# Exploring a nanobody's interface with a CobW domain protein

The target is a CobW C-terminal domain-containing protein from Mycobacteriales, possibly a single domain of it. Its site spans a helix, a strand edge and a proline-rich loop.

Target sequence: MTFTAERPFHPERLEAALAQLQRLLRSKGFFWLASRPDLAAIWSQAGPNLTFEAGAYWSALDMPPGQELVFIGIKLDRPHVRDLLNSALLTDVELDAGPQAWLRYPDPFPHWGAAHEHA

Starting nanobody sequence: EVQLVESGGGLVQPGGSLRLSCTTSTSISSFASVGWYRQAPGKQRELVASILRLGLRFYADSMKGRFTISRDNARNTVFLEMNNLTTEDTAVYYCNAWRGPYSRLGQDYWGQGTQVTVSS

Structure prediction before any mutation:
Amino acid sequence: MTFTAERPFHPERLEAALAQLQRLLRSKGFFWLASRPDLAAIWSQAGPNLTFEAGAYWSALDMPPGQELVFIGIKLDRPHVRDLLNSALLTDVELDAGPQAWLRYPDPFPHWGAAHEHA
Amino acid sequence: EVQLVESGGGLVQPGGSLRLSCTTSTSISSFASVGWYRQAPGKQRELVASILRLGLRFYADSMKGRFTISRDNARNTVFLEMNNLTTEDTAVYYCNAWRGPYSRLGQDYWGQGTQVTVSS
């Protein structure tokens, strides 16, 4: 199944959605994370194991920011997966608040390729 | 004060396996993540694997299914199973517990580290 959207994901809601998708799925693609809004992020999943990586800046791509994710599985419950991913997208109010507000969203995911530094 | 105690490091031959343990003095569920980082001499500290509070497991791409992170919440312990080790895996391995973005301080806790040496 392919999931596309023209809104970023809320990082906290994306964690919750992925936790409910803990079945053995394969998935991959590009995604737009509100807390890291400038980069086309790279998504790779094999079963319960995830890798998120930094890709190119959206400004360097000849396309608008958005989601393009492919989910692969036997007897995939497509309406359920779609509902969970849609619940992780920014609402109209959140989208209107803009990137300065988005950068303050709690982001539980690992940093891109760099060592984690303590505050 | 949060304390992290690592164990399971040592000397192993190439192709060998090790299991690292990290026991936390407080509940693992109080952290946004608990995981493993490593640092080889002259290199930057890098993520090996992390397990998030909701159970998601993240790995650095270079680990490519050789390493498995797991946890036992009842024992406040996080494990790293390392298989098919090579000399490139030689490093000090650190347990990290992160309060996450929900804490205003964003506090990280680090263990003292355990040496893993892979040599023939």
């Amino acid at each position: 199944m392919t999931f596309t959207a023209e809104r970023p994901f809320h990082p906290e809601r994306l964690e919750a959605a992925l936790a409910q998708l803990q079945r053995l799925l394969r998935s991959k693609g590009f995604f737009w994370l509100a807390s890291r809004p400038d980069l086309a992020a790279i998504w790779s999943q094999a079963g319960p194991n995830l890798t998120f990586e930094a890709g190119a800046y959206w400004s360097a791509l000849d396309m608008p920011p958005g989601q393009e994710l492919v989910f692969i599985g036997i007897k995939l419950d497509r309406p359920h997966v779609r509902d969970l991913l849609n619940s992780a997208l920014l609402t109209d109010v959140e989208l209107d608040a803009g990137p300065q507000a988005w950068l303050r969203y709690p982001d539980p995911f690992p940093h891109w390729g760099a060592a984690h530094e303590h505050a | 004060e949060v304390q992290l105690v690592e164990s399971g490091g040592g000397l192993v031959q190439p192709g060998g396996s090790l299991r690292l343990s990290c026991t936390t003095s407080t509940s693992i569920s109080s952290f946004a993540s608990v995981g493993w980082y490593r640092q080889a001499p002259g290199k930057q500290r890098e993520l090996v694997a992390s397990i998030l509070r909701l159970g998601l497991r993240f790995y650095a791409d270079s680990m490519k299914g050789r390493f498995t992170i797991s946890r036992d919440n009842a024992r406040n312990t996080v494990f790293l199973e390392m298989n098919n080790l090579t000399t490139e895996d030689t490093a000090v391995y650190y347990c990290n517990a992160w309060r996450g973005p929900y804490s205003r301080l964003g506090q990280d806790y680090w263990g003292q580290g355990t040496q893993v040496t892979v040599s023939s």

Numbering is sequential along each chain, not an antibody scheme. Initially, the binder's second recognition loop, CDR2, meets the target's helix around Glu15 and strand at Leu50, while CDR3 lies against the target's loop near Pro108. Every structure and outcome here is a computed prediction, not a laboratory measurement.

Each trial makes one substitution in the current lead, beginning with the starting nanobody.

## Arginine 57 to methionine

Problem: True or false: methionine here would boost predicted affinity.

Solution: False; predicted affinity stays about level, and arginine remains. Methionine keeps the backbone hydrogen bond to target Leu50 and adds contact with Pro48, to no evident benefit.

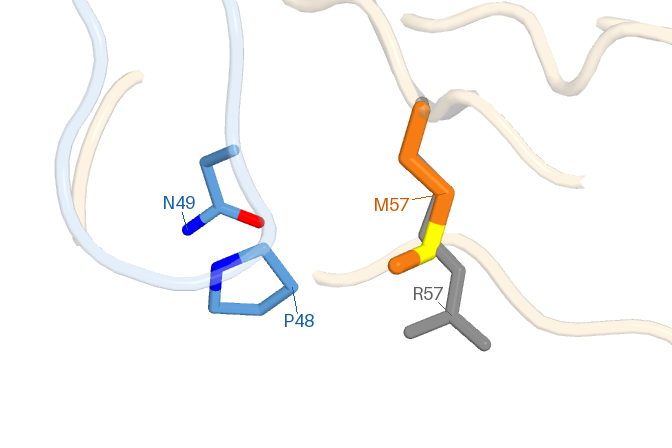
Arginine 57 (gray) to methionine (orange), with target Pro48 and Asn49 (blue). Here and below, any dashes link polar atoms that lie close in one sampled model; some don't hold up in repeat predictions, and the text doesn't count them.

## Glycine 55 to lysine

Problem: Is the lysine variant predicted to strengthen or weaken binding?

Solution: It is predicted to weaken it. Glycine only grazes target Gln22, and the variant cannot be placed reliably, so contacts do not explain the loss.

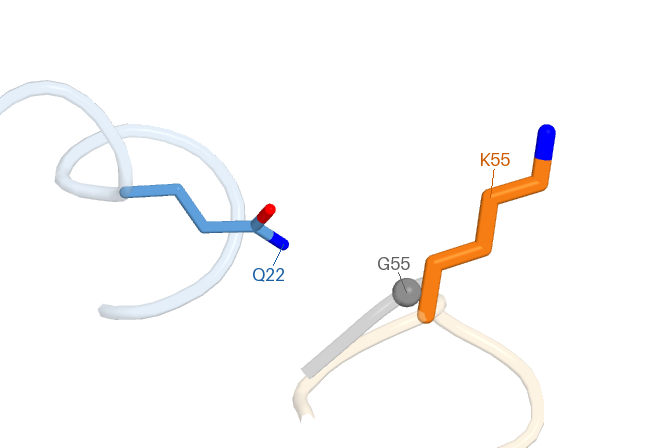
Glycine 55 to lysine, beside target Gln22.

## Glycine 55 to serine

Problem: Determine whether the serine variant retains, exceeds or falls short of the current lead's predicted binding.

Solution: It falls short. Glycine's faint contact with target Gln22 again gives way to an uncertain pose. Serine is small and neutral, so bulk or charge alone seems an insufficient explanation.

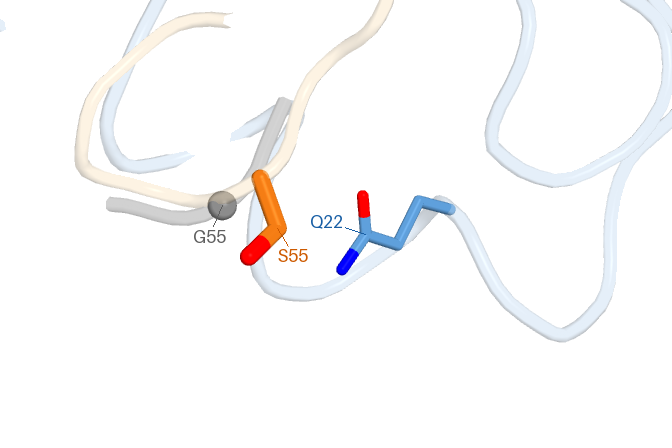
Glycine 55 to serine, beside target Gln22.

## Leucine 52 to tryptophan

Problem: True or false: tryptophan here would raise computed affinity.

Solution: False; computed affinity drops sharply. Leucine sits among target Glu15, Pro108 and Phe109, where helix meets loop. The variant has no dependable pose, perhaps because the double ring cannot fit this junction.

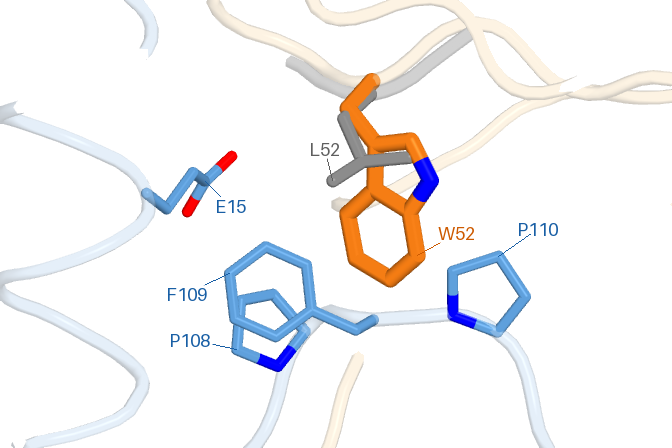
Leucine 52 to tryptophan, overlaid on the earlier pose with target Glu15, Pro108, Phe109 and Pro110.

## Leucine 54 to tyrosine

Problem: Is tyrosine expected to strengthen or weaken binding?

Solution: It is expected to weaken it greatly. Leucine rests on Glu15, Ala16 and Ala19 of the target's helix, with a backbone hydrogen bond to Gln22. The variant's placement is uncertain; a long, polar-tipped ring may suit this alanine patch poorly.

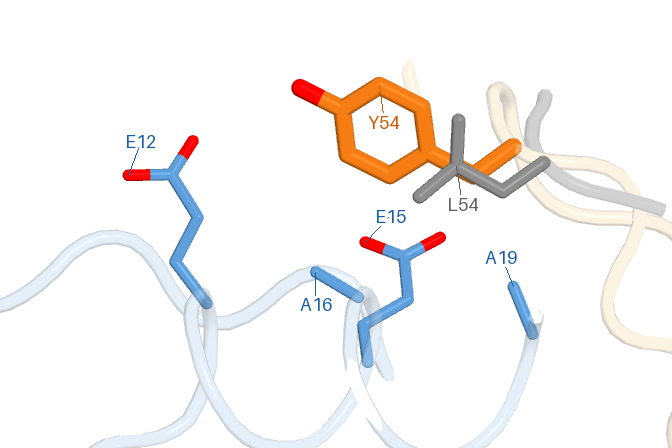
Leucine 54 to tyrosine, with target Glu12, Glu15, Ala16 and Ala19.

## Tyrosine 59 to glutamine

Problem: Determine whether the glutamine variant retains, exceeds or falls short of the current lead's modelled binding.

Solution: It exceeds it and becomes the current lead. Both residues touch target Asn49 and hydrogen-bond through their backbone to Leu50 and Thr51. These unchanged contacts leave the gain unexplained, though a flexible amide may suit the polar Asn49 better than a ring does.

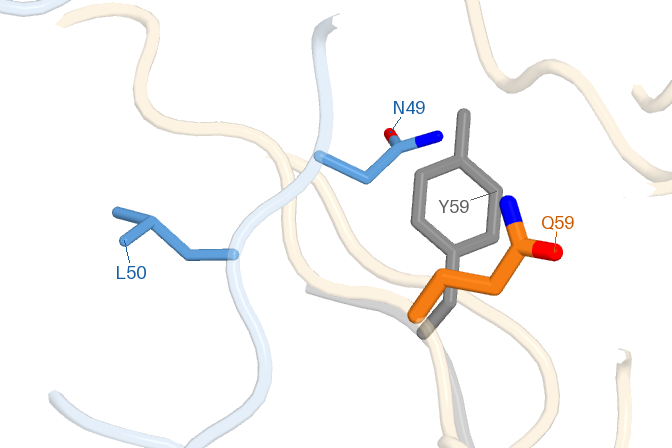
Tyrosine 59 to glutamine, with target Asn49 and Leu50.

## Phenylalanine 58 to valine

Problem: True or false: valine here would boost predicted affinity.

Solution: False; predicted affinity goes down. Phenylalanine bridges target Leu50 and Phe52 on the strand and Phe109 and Pro110 on the loop. Valine reaches neither target phenylalanine. The binder shifts, gaining some loop contacts and losing others, which apparently fails to replace the aromatic packing.

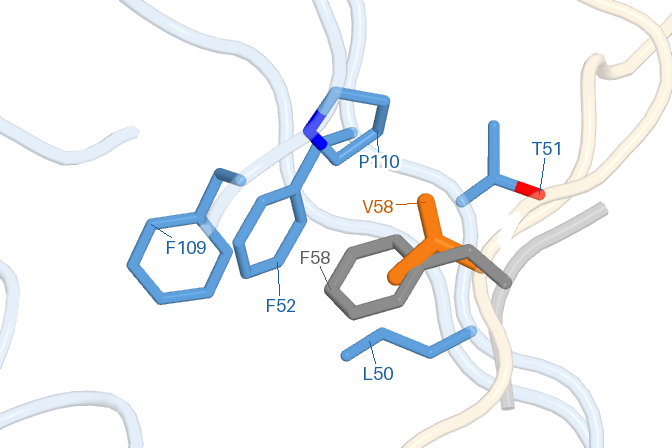
Phenylalanine 58 to valine, with target Leu50, Phe52, Phe109 and Pro110.

## Glycine 55 to glutamate

Problem: Is glutamate predicted to strengthen or weaken binding?

Solution: Neither; predicted binding stays about the same, and glycine remains. In the current lead, glycine's backbone hydrogen-bonds to target Gln22, whereas glutamate makes no lasting contact. That bond seems dispensable, but why glutamate is tolerated is unclear.

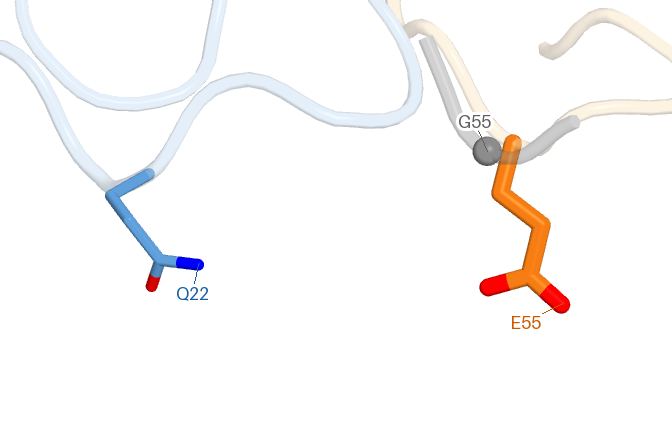
Glycine 55 to glutamate, beside target Gln22.

## Arginine 57 to proline

Problem: Determine whether the proline variant matches, exceeds or falls short of the current lead's computed binding.

Solution: It falls far short. Arginine pairs its backbone with that of target Leu50, as methionine does, while the proline variant finds no reliable pose. Proline lacks an amide hydrogen and constrains the chain, so it probably disrupts this pairing.

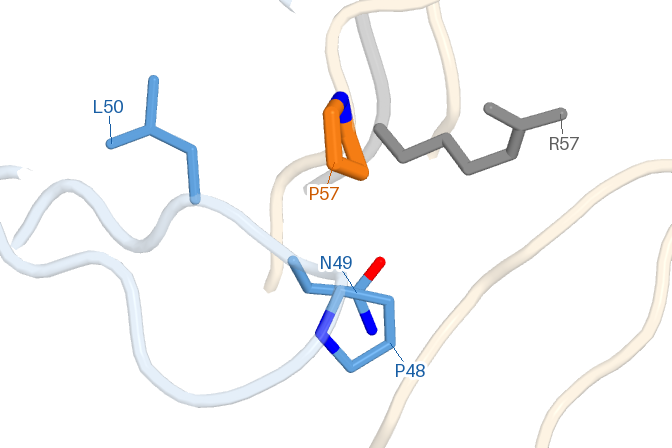
Arginine 57 to proline, with target Pro48, Asn49 and Leu50.

## Glycine 55 to arginine

Problem: True or false: arginine here would raise modelled affinity.

Solution: False; modelled affinity falls steeply. Glycine bonds to target Gln22, but the variant's contacts cannot be trusted. Lysine and arginine both fare worse than glutamate, suggesting that positive charge is unwelcome, although that leaves serine's loss unexplained.

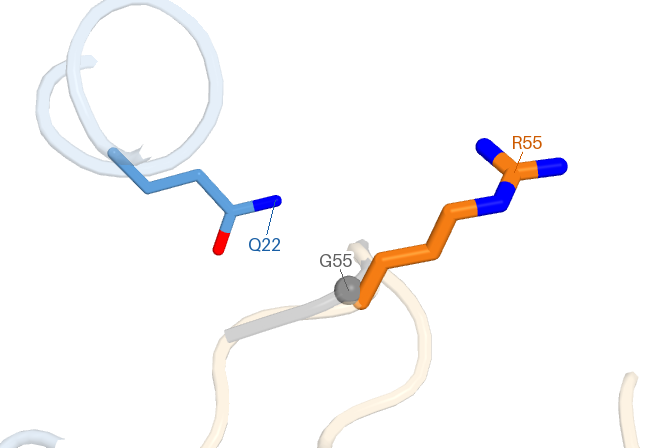
Glycine 55 to arginine, overlaid on the earlier pose beside target Gln22.

## Leucine 54 to glycine

Problem: Is glycine expected to strengthen or weaken binding?

Solution: It is expected to weaken it greatly. The side chain covering target Glu15, Ala16 and Ala19 disappears, and no convincing pose emerges. Together with tyrosine's result, this suggests that the helix favors a medium-sized aliphatic partner.

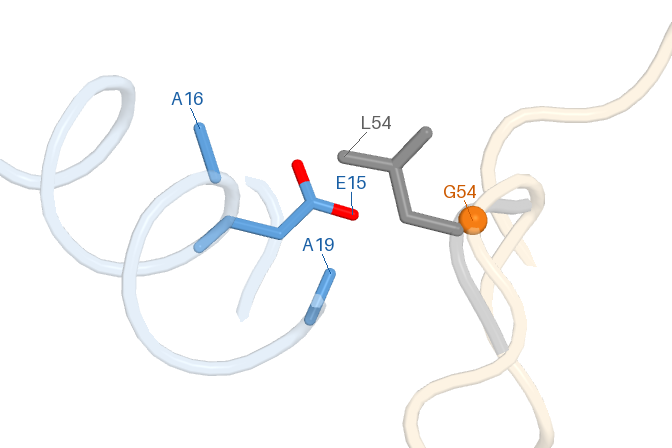
Leucine 54 to glycine, overlaid on the earlier pose with target Glu15, Ala16 and Ala19.

## Leucine 52 to threonine

Problem: Determine whether the threonine variant retains, exceeds or falls short of the current lead's predicted binding.

Solution: It far exceeds it and becomes the current lead. Threonine keeps leucine's contacts with target Glu15 and Pro108, gives up Phe109, and adds a hydrogen bond to Glu15. The binder shifts: its Ala32 and Ser33 reach target Pro108, and its Tyr37 bonds to the backbone of target His111, while its Leu54, Trp98 and Pro101 lose some packing. A small side chain offering a hydroxyl to the carboxylate plausibly fits this junction better than leucine or tryptophan.

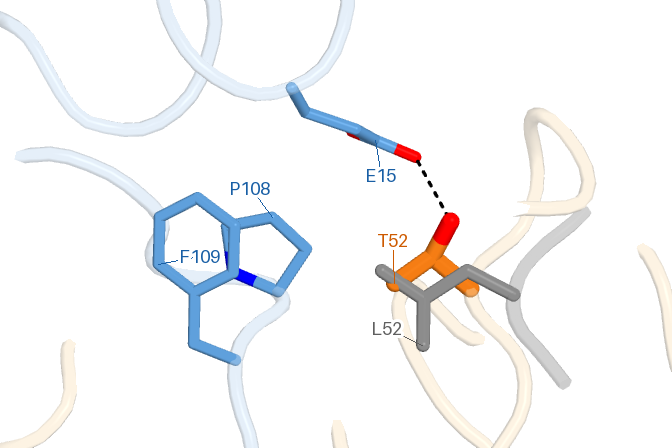
Leucine 52 to threonine, with target Glu15, Pro108 and Phe109.

## Proline 101 to aspartate

Problem: True or false: aspartate here would boost computed affinity.

Solution: False; computed affinity goes down. Proline now lies against target Arg104, but aspartate holds no steady contact despite its complementary charge. Neighboring binder Tyr102 switches its hydrogen bond from target Trp112 to His111. Proline's rigidity may help shape CDR3.

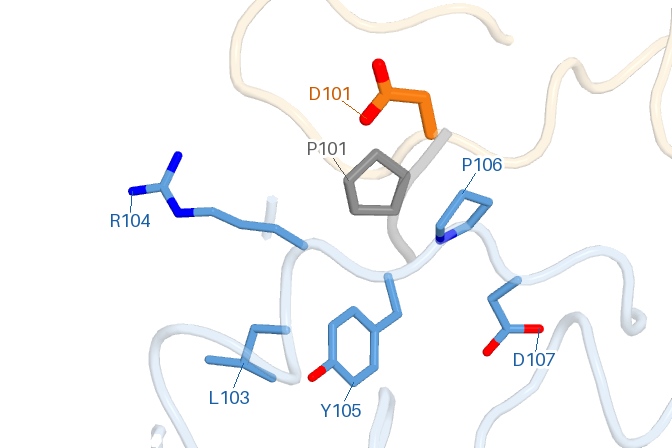
Proline 101 to aspartate, with target Leu103 through Asp107.

## Glycine 100 to tyrosine

Problem: Is tyrosine predicted to strengthen or weaken binding?

Solution: It is predicted to weaken it. Glycine pairs backbone to backbone with target Asp107. Tyrosine also bonds to that backbone and adds packing against Pro106 and Asp107. However, binder Ser33 leaves target Pro108 and binder Asp61 leaves target Thr51, so accommodating the ring may cost more than it gains.

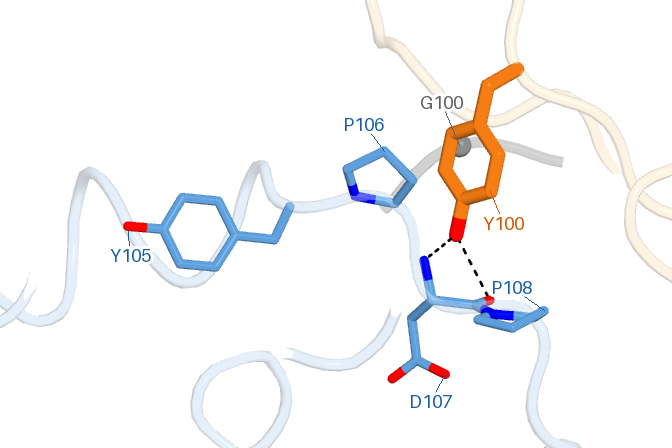
Glycine 100 to tyrosine, with target Tyr105 through Pro108.

## Tyrosine 102 to glutamate

Problem: Determine whether the glutamate variant matches, exceeds or falls short of the current lead's modelled binding.

Solution: It falls far short. Tyrosine lies against target Arg36 and Asp107 and bonds to the backbone of Trp112; glutamate touches only Pro106. Binder Gly100 also loses its bond to target Asp107. Lost ring packing and repulsion from that aspartate may both contribute.

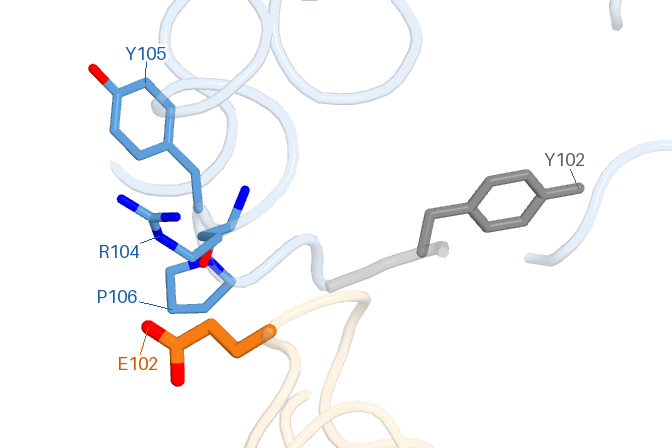
Tyrosine 102 to glutamate, with the earlier binder overlaid on the new pose near target Arg104, Tyr105 and Pro106.

## Asparagine 96 to leucine

Problem: True or false: leucine here would raise predicted affinity.

Solution: True; predicted affinity goes up, making this variant the current lead. Asparagine scarcely reaches target His111, whereas leucine packs against it, probably offering the ring a better nonpolar surface. Binder Trp98 gains contact with target Pro108 and a bond to the backbone of Phe109, although binder Ser33, Tyr37 and Tyr102 lose some loop contacts.

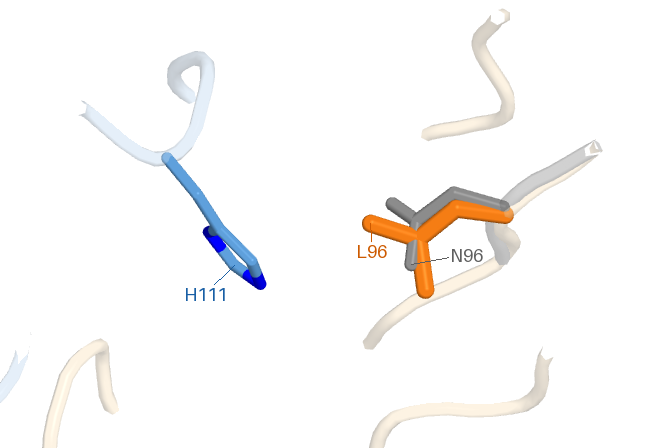
Asparagine 96 to leucine, beside target His111.

## Leucine 56 to isoleucine

Problem: Is isoleucine expected to strengthen or weaken binding?

Solution: Neither; expected binding stays about the same, and leucine remains. Leucine touches target Glu15, Leu18, Gln22 and Leu50, while isoleucine touches Leu18 and Ala19. Hydrophobic cover around target Leu18 may matter more than exact shape.

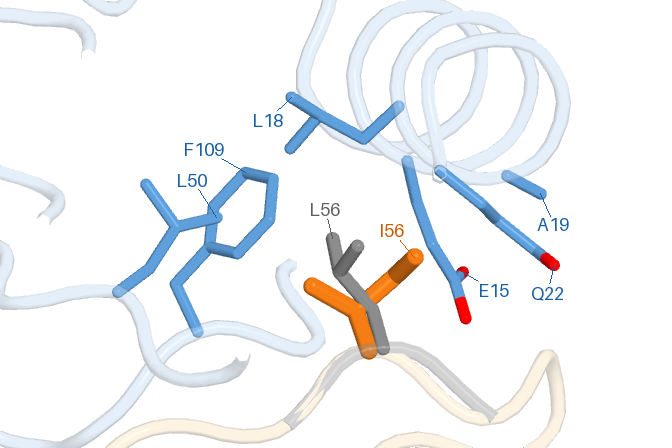
Leucine 56 to isoleucine, with target Glu15, Leu18, Ala19, Gln22 and Leu50.

## What the target wants from a binder

The best design carries tyrosine 59 to glutamine, leucine 52 to threonine and asparagine 96 to leucine. Its interface is confidently modelled, and its predicted binding far exceeds the start's.

Final sequence: EVQLVESGGGLVQPGGSLRLSCTTSTSISSFASVGWYRQAPGKQRELVASITRLGLRFQADSMKGRFTISRDNARNTVFLEMNNLTTEDTAVYYCLAWRGPYSRLGQDYWGQGTQVTVSS

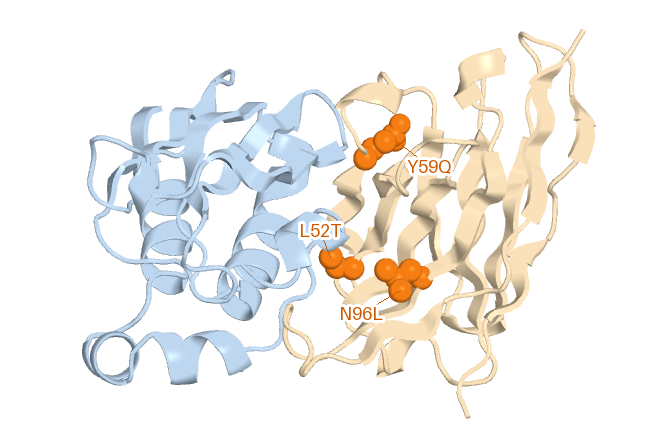
The final complex, with the target pale blue, the binder pale orange and substituted side chains as orange spheres.

Against the target's helix, the predictions favor a small hydrogen-bond donor at binder position 52 and medium aliphatic side chains at 54 and 56. Along the strand, they favor backbone pairing through binder positions 57 and 59, with glutamine over tyrosine at 59, and an aromatic ring at 58 bridging to the loop. Against that loop, they favor the binder's nonpolar Leu96, compact Gly100, rigid Pro101 and aromatic Tyr102. Binder Trp98 also packs extensively there, though no trial tests it.

The predictions disfavor a bulky ring at 52, tyrosine or glycine at 54, lysine, arginine or serine at 55, proline at 57, valine at 58, tyrosine at 100, and acidic replacements at 101 or 102.